Biochemist: How does the starting nanobody sit on its target, a dinitrogenase iron-molybdenum cofactor biosynthesis domain-containing protein from Methanobacteriales?

Target: MKIAVATSDQVNTDHFGRAKGFAIYQWDGDELEFVEYLPTNINPEEKHQWQKGLSILGDCEVIIAAQVGMKAKYGIKKANLKLVEEEGTVEEVLERFIKHEKFMSNL

Starting nanobody: QVQLQESGGGLVQAGGSLRLSCAASGNPVSSMHMGWYRQAPGKEREFVAGIHASLEYYADSVKGRFTISRDNAKNTVYLQMNSLKPEDTAVYYCAALPYDGDEIYWGQGTQVTVSS

Structural biologist: Every structure and binding outcome here is a computed prediction rather than a measurement. Numbering is sequential along each chain, with no antibody scheme.

The binder lies against a target helix and a neighbouring strand. Its CDR1 residue His33 touches Arg96, Lys99, His100 and Phe103 on the helix, while CDR2 reaches the strand from Lys82 to Glu86. The CDR3 backbone hydrogen-bonds to target Lys99, and CDR3 and framework side chains gather around target Phe103, Met104 and Leu107. This design is our first baseline.

Biochemist: What does Y57K/Y99F do to the binder?

Structural biologist: Predicted binding is essentially unchanged, so the baseline stays. In CDR2, Tyr57 rests against target His100, Glu101 and Met104 and hydrogen-bonds to the glutamate. Lysine keeps the methionine contact and forms a salt bridge with that glutamate, perhaps an even trade. In CDR3, Phe99 makes the same contacts as the tyrosine.

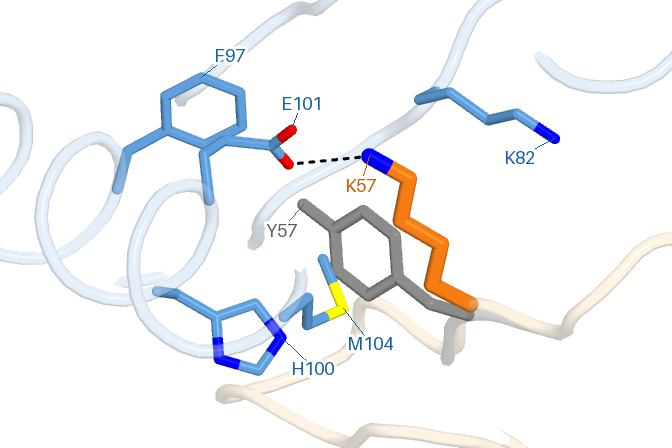
Y57K near target His100, Glu101 and Met104, with the old side chain gray, the new one orange and target residues blue. Only one of the repeated predictions is pictured each time, with dashes for its possible hydrogen bonds; only those that persist from model to model count as bonds in the text.

Biochemist: And H33L/I104Y?

Structural biologist: Predicted binding is reduced. Binder His33 hydrogen-bonds to target His100, and CDR3's Ile104 touches target Phe103 and Leu107. Leucine's side chain cannot make that bond, and tyrosine may be too bulky, but the variant has no reliable placement in which to check either idea.

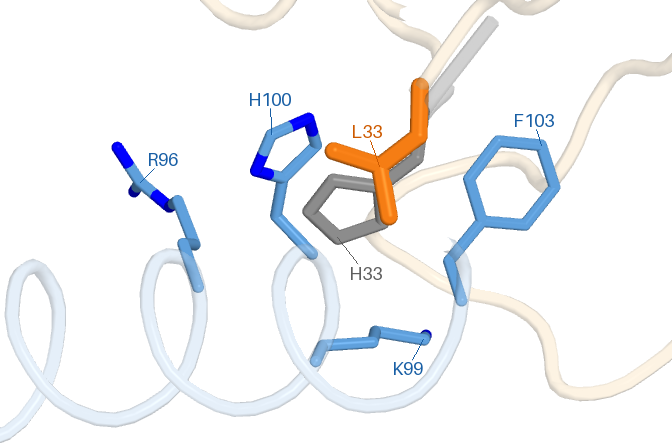
H33L beside target Arg96, Lys99, His100 and Phe103.

Biochemist: What about G50Q alone?

Structural biologist: It also reduces predicted binding. Gly50 in CDR2 only grazes target His100, and with glutamine there the binder's position becomes uncertain. There may be no room for a long side chain.

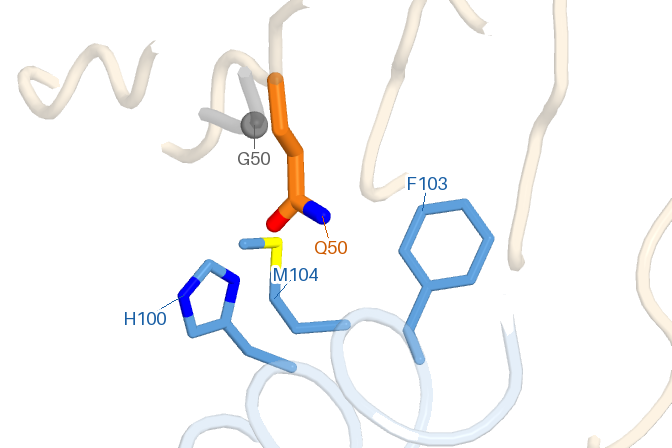
G50Q with target His100, Phe103 and Met104.

Biochemist: How does S31R/Y99F fare?

Structural biologist: Predicted binding is improved, and this becomes the baseline. Binder Phe99, like the tyrosine, lies against target Arg96 and bonds through its backbone to target Lys99. Ser31 in CDR1 has no consistent contact, whereas Arg31 sits near target Arg96, where like charges should repel. These contacts don't explain the gain, and neither change is tested alone.

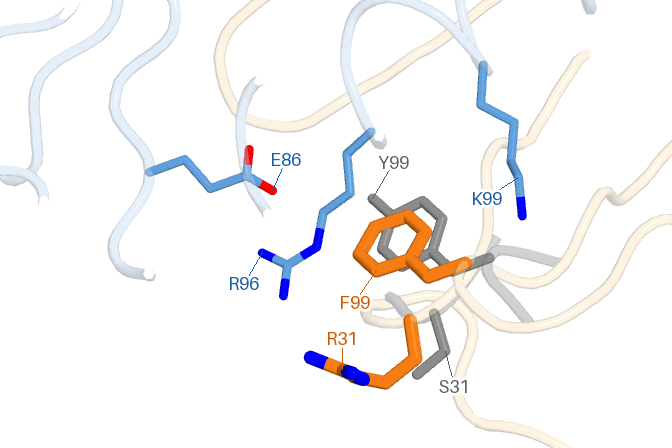
S31R and Y99F with target Glu86, Arg96 and Lys99.

Biochemist: From there, what happens with H52Q/I104W?

Structural biologist: Predicted binding is sharply reduced. In this baseline, CDR2's His52 leans on target His100, and binder Ile104 on target Phe103. The variant finds no convincing arrangement. Losing a ring at the first site or adding a large one at the second could be responsible.

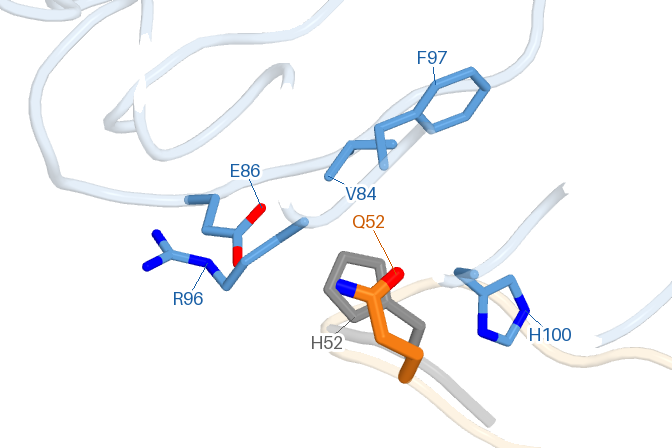
H52Q among target Val84, Glu86, Arg96, Phe97 and His100.

Biochemist: And L55F/L97G?

Structural biologist: Again there is a large reduction in predicted binding, and the complex is poorly defined. Leu55 in CDR2 normally contacts target Val84, while Leu97 in CDR3 meets target Lys99 and Phe103. Glycine removes that hydrophobic side chain and may loosen the loop, though phenylalanine could also fit badly against the strand.

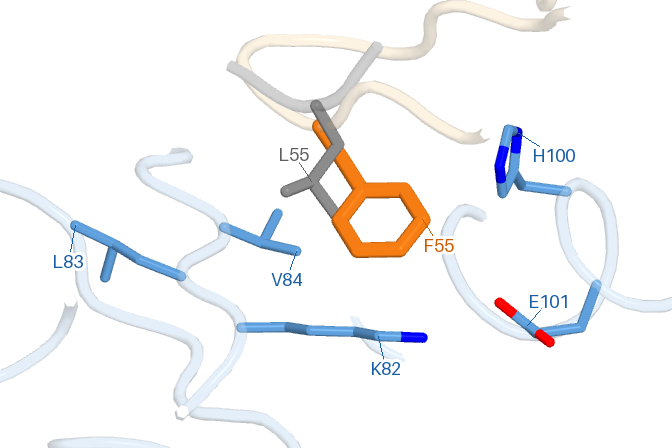
L55F alongside target Lys82, Leu83 and Val84.

Biochemist: What comes of H52W/I104T?

Structural biologist: Predicted binding is greatly improved, and both changes carry forward. Where binder His52 rests only on target His100, Trp52 spans target Val84, Arg96, Phe97 and His100 and hydrogen-bonds to Glu86. An indole offers a broad nonpolar face and an NH donor, which seems to suit this spot between strand and helix.

Meanwhile, binder Thr104 has only a glancing contact with target Phe103, and hydrogen bonds from binder His33 to target His100 and from the binder's Pro98 backbone to target Lys99 disappear. The contacts point toward the tryptophan, but the pair doesn't isolate its effect.

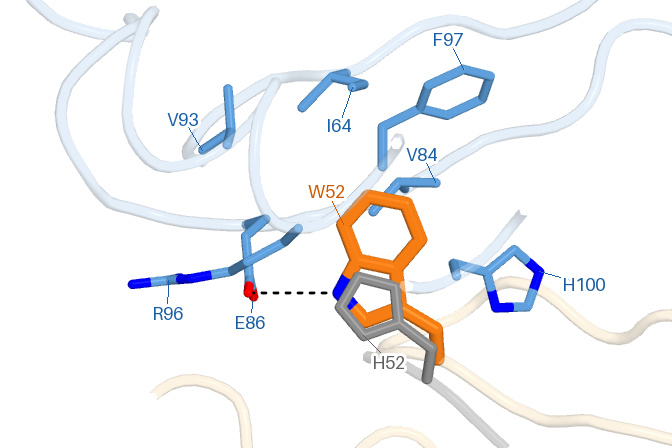
H52W amid target Val84, Glu86, Arg96, Phe97 and His100.

Biochemist: What does L97I do?

Structural biologist: It reduces predicted binding substantially. Binder Ile97 keeps leucine's contacts with target Lys99 and Phe103 and adds Leu107, so the contacts don't account for the loss. Branching nearer the backbone may strain the fit.

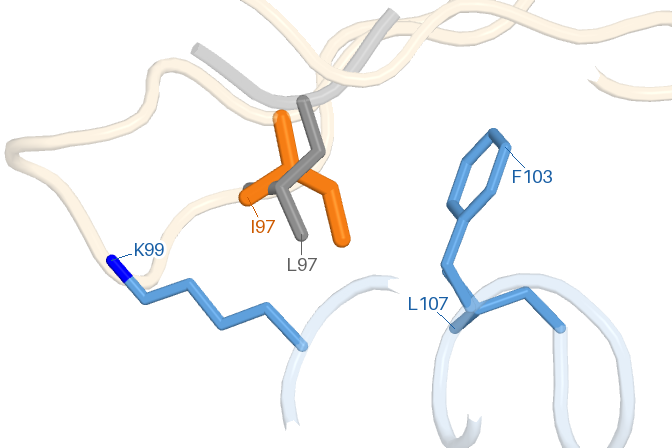
L97I next to target Lys99, Phe103 and Leu107.

Biochemist: How about G35Y/P98R?

Structural biologist: Predicted binding is much reduced, with no dependable placement. In the baseline, CDR1's Gly35 just brushes target Phe103, and CDR3's Pro98 just brushes target Lys99. Tyrosine may crowd the helix, while arginine removes proline's rigidity and could bring a positive charge near the lysine.

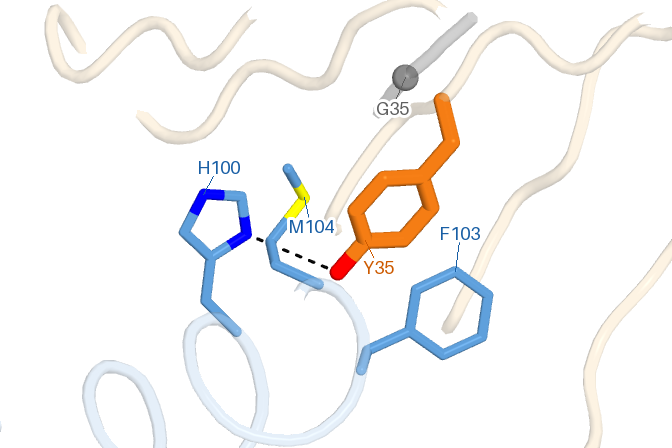
G35Y with target His100, Phe103 and Met104.

Biochemist: And H33T/W52Y?

Structural biologist: That pair strongly reduces predicted binding. Binder Tyr52 retains the tryptophan's partners, including the bond to target Glu86. Binder Thr33 bonds to target His100 and touches Phe103 and Met104, but loses histidine's packing against target Arg96 and Lys99 and its bond to the Arg96 backbone. Binder Ser54 also lets go of the target's Glu85 backbone. Despite some new packing elsewhere, the smaller side chains may fill the site less well.

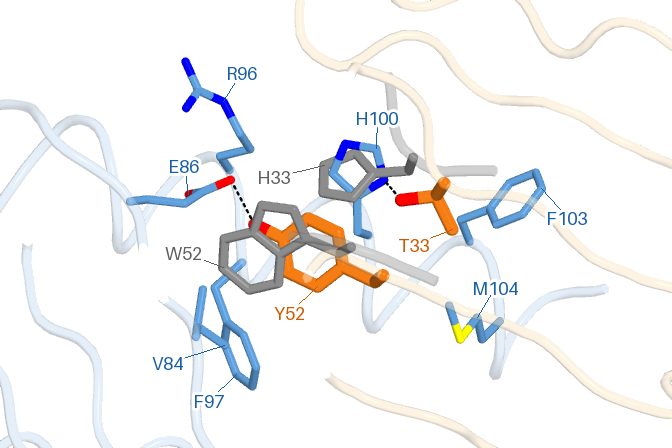
H33T and W52Y with target Val84, Glu86, Arg96, His100 and Phe103.

Biochemist: What is the result of Y57R/G101R?

Structural biologist: Predicted binding is about the same, and neither change is kept. Binder Arg57 trades tyrosine's contact with target His100 for a salt bridge to Glu101, still touching Met104. In CDR3, Arg101 bonds to target Lys99 through its backbone, just as glycine does. Elsewhere, binder His33 regains its bond to target His100, while binder Ser54 loses its bond to target Glu85.

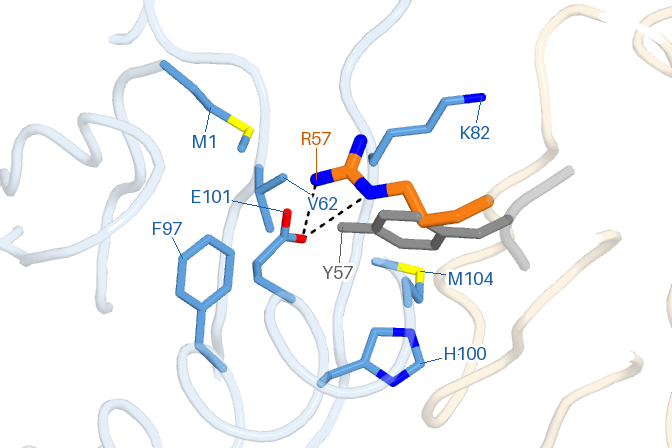
Y57R near target His100, Glu101 and Met104.

Biochemist: What about W52P/F99D?

Structural biologist: Predicted binding is severely reduced, and no trustworthy complex emerges. Proline can supply neither the broad packing of binder Trp52 nor its bond to target Glu86. Aspartate might attract target Arg96, but it removes the binder's Phe99 ring from against that residue. Either loss could matter.

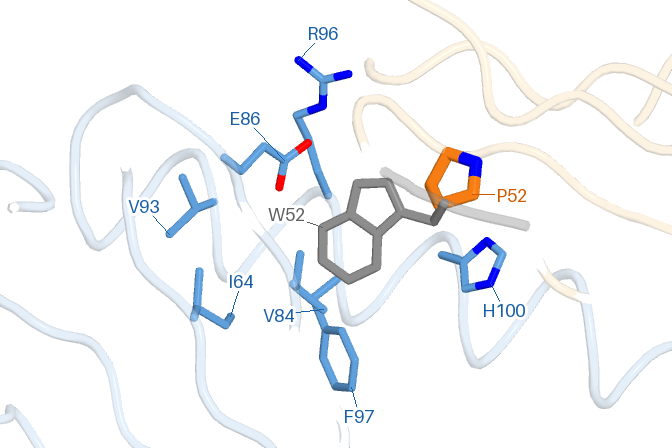
W52P among target Val84, Glu86, Arg96, Phe97 and His100.

Biochemist: And Y57T alone?

Structural biologist: It improves predicted binding and gives a new baseline. Binder Thr57 keeps the contact with target Met104 and gives up the one with His100. Binder His33 recovers its hydrogen bond to that histidine, and binder Thr104 settles against target Phe103. A compact side chain may let the helix seat better.

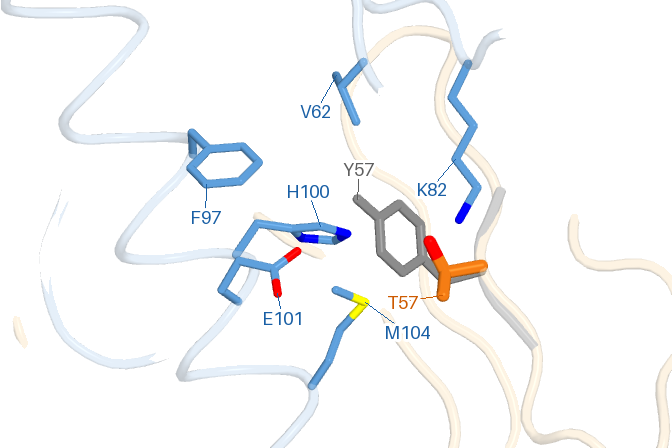
Y57T beside target His100, Glu101 and Met104.

Biochemist: How does A96V/T104G compare?

Structural biologist: Predicted binding is greatly reduced. In the baseline, both CDR3 residues meet target Phe103, Ala96 lightly and Thr104 more fully. The variant cannot be placed with confidence. Adding bulk at one position and removing it at the other may distort the surface that receives the ring.

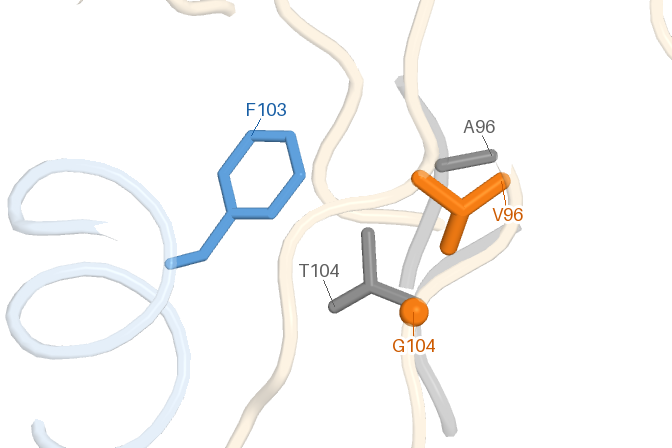
A96V and T104G near target Phe103, with the variant laid onto the earlier design's pose.

Biochemist: What happens with A53Q/G101S?

Structural biologist: Predicted binding is effectively unchanged, so the baseline holds. Ala53 in CDR2 skims the target strand, whereas Gln53 contacts target Val84 and Glu86 and hydrogen-bonds to the latter. Binder Ser101 preserves the backbone bond to target Lys99. The new bond may only repay the cost of displacing water and ordering a flexible side chain.

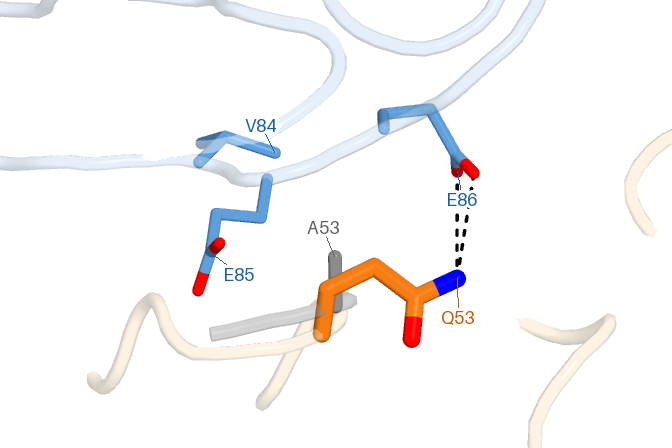
A53Q alongside target Val84, Glu85 and Glu86.

Biochemist: And G35R/S54N?

Structural biologist: Predicted binding is reduced by a wide margin. Binder Asn54 keeps serine's bonds to the backbone of target Leu83 and Glu85. Unlike glycine, binder Arg35 presses on target Phe103 and bonds to the His100 backbone. However, binder His33 loses its bond to target His100, and target Phe103 loses both its backbone bond with binder Tyr37 and its packing with binder Ala95. Arginine may be displacing its neighbours, consistent with the tyrosine result, though neither is tested alone.

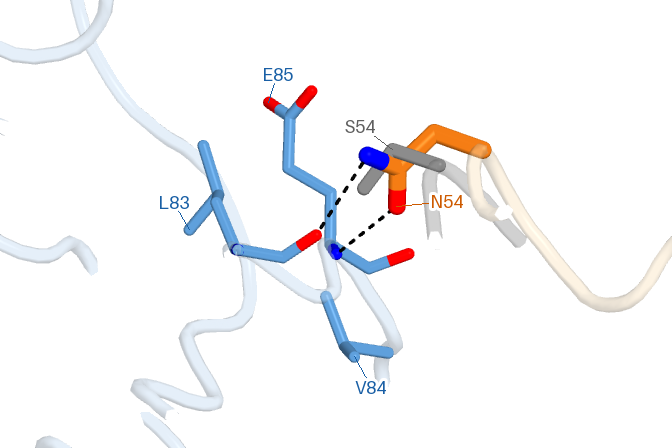
S54N beside target Leu83, Val84 and Glu85.

Biochemist: Which design is best overall?

Structural biologist: The one carrying S31R/H52W/Y57T/Y99F/I104T, whose predicted binding is greatly improved over the start and whose interface is confidently modelled.

Its sequence: QVQLQESGGGLVQAGGSLRLSCAASGNPVSRMHMGWYRQAPGKEREFVAGIWASLETYADSVKGRFTISRDNAKNTVYLQMNSLKPEDTAVYYCAALPFDGDETYWGQGTQVTVSS

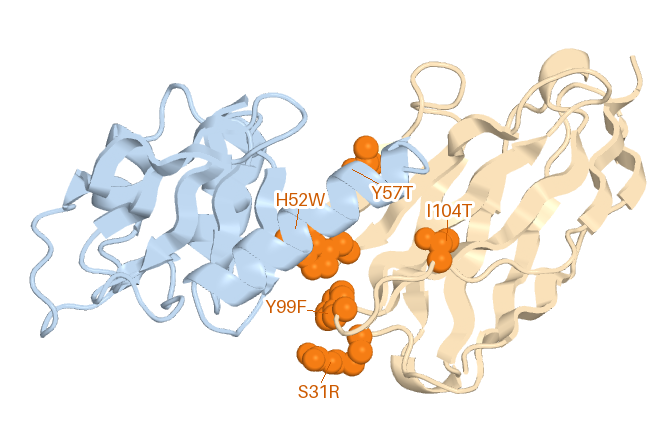
The whole final complex, with the target pale blue, the binder pale orange and side chains that differ from the start as orange spheres.

Biochemist: So what does this target want from a binder?

Structural biologist: The predictions favor a close fit to both helix and strand. On the binder, that means a large aromatic hydrogen-bond donor, Trp52, between target Val84, Glu86, Phe97 and His100, and a polar ring, His33, against the helix. Binder Ser54 bonds to the strand's backbone, with nonpolar Leu55 alongside, and compact Thr57 meets target Met104. The binder's Ala95, Leu97 and Thr104 surround target Phe103, whose backbone bonds to framework Tyr37. Binder Phe99 lays a ring against target Arg96, and the CDR3 backbone holds target Lys99, with several side chains tolerated at binder position 101.

They disfavor glutamine at binder position 50 and even isoleucine at 97. Less certainly, because the changes come in pairs, they argue against bulk at binder position 35, replacing His33, shrinking Trp52, and either aromatics or glycine at 104. Variants that add a salt bridge to target Glu101 show no clear predicted gain, so fit appears to count for more here than extra charge pairing.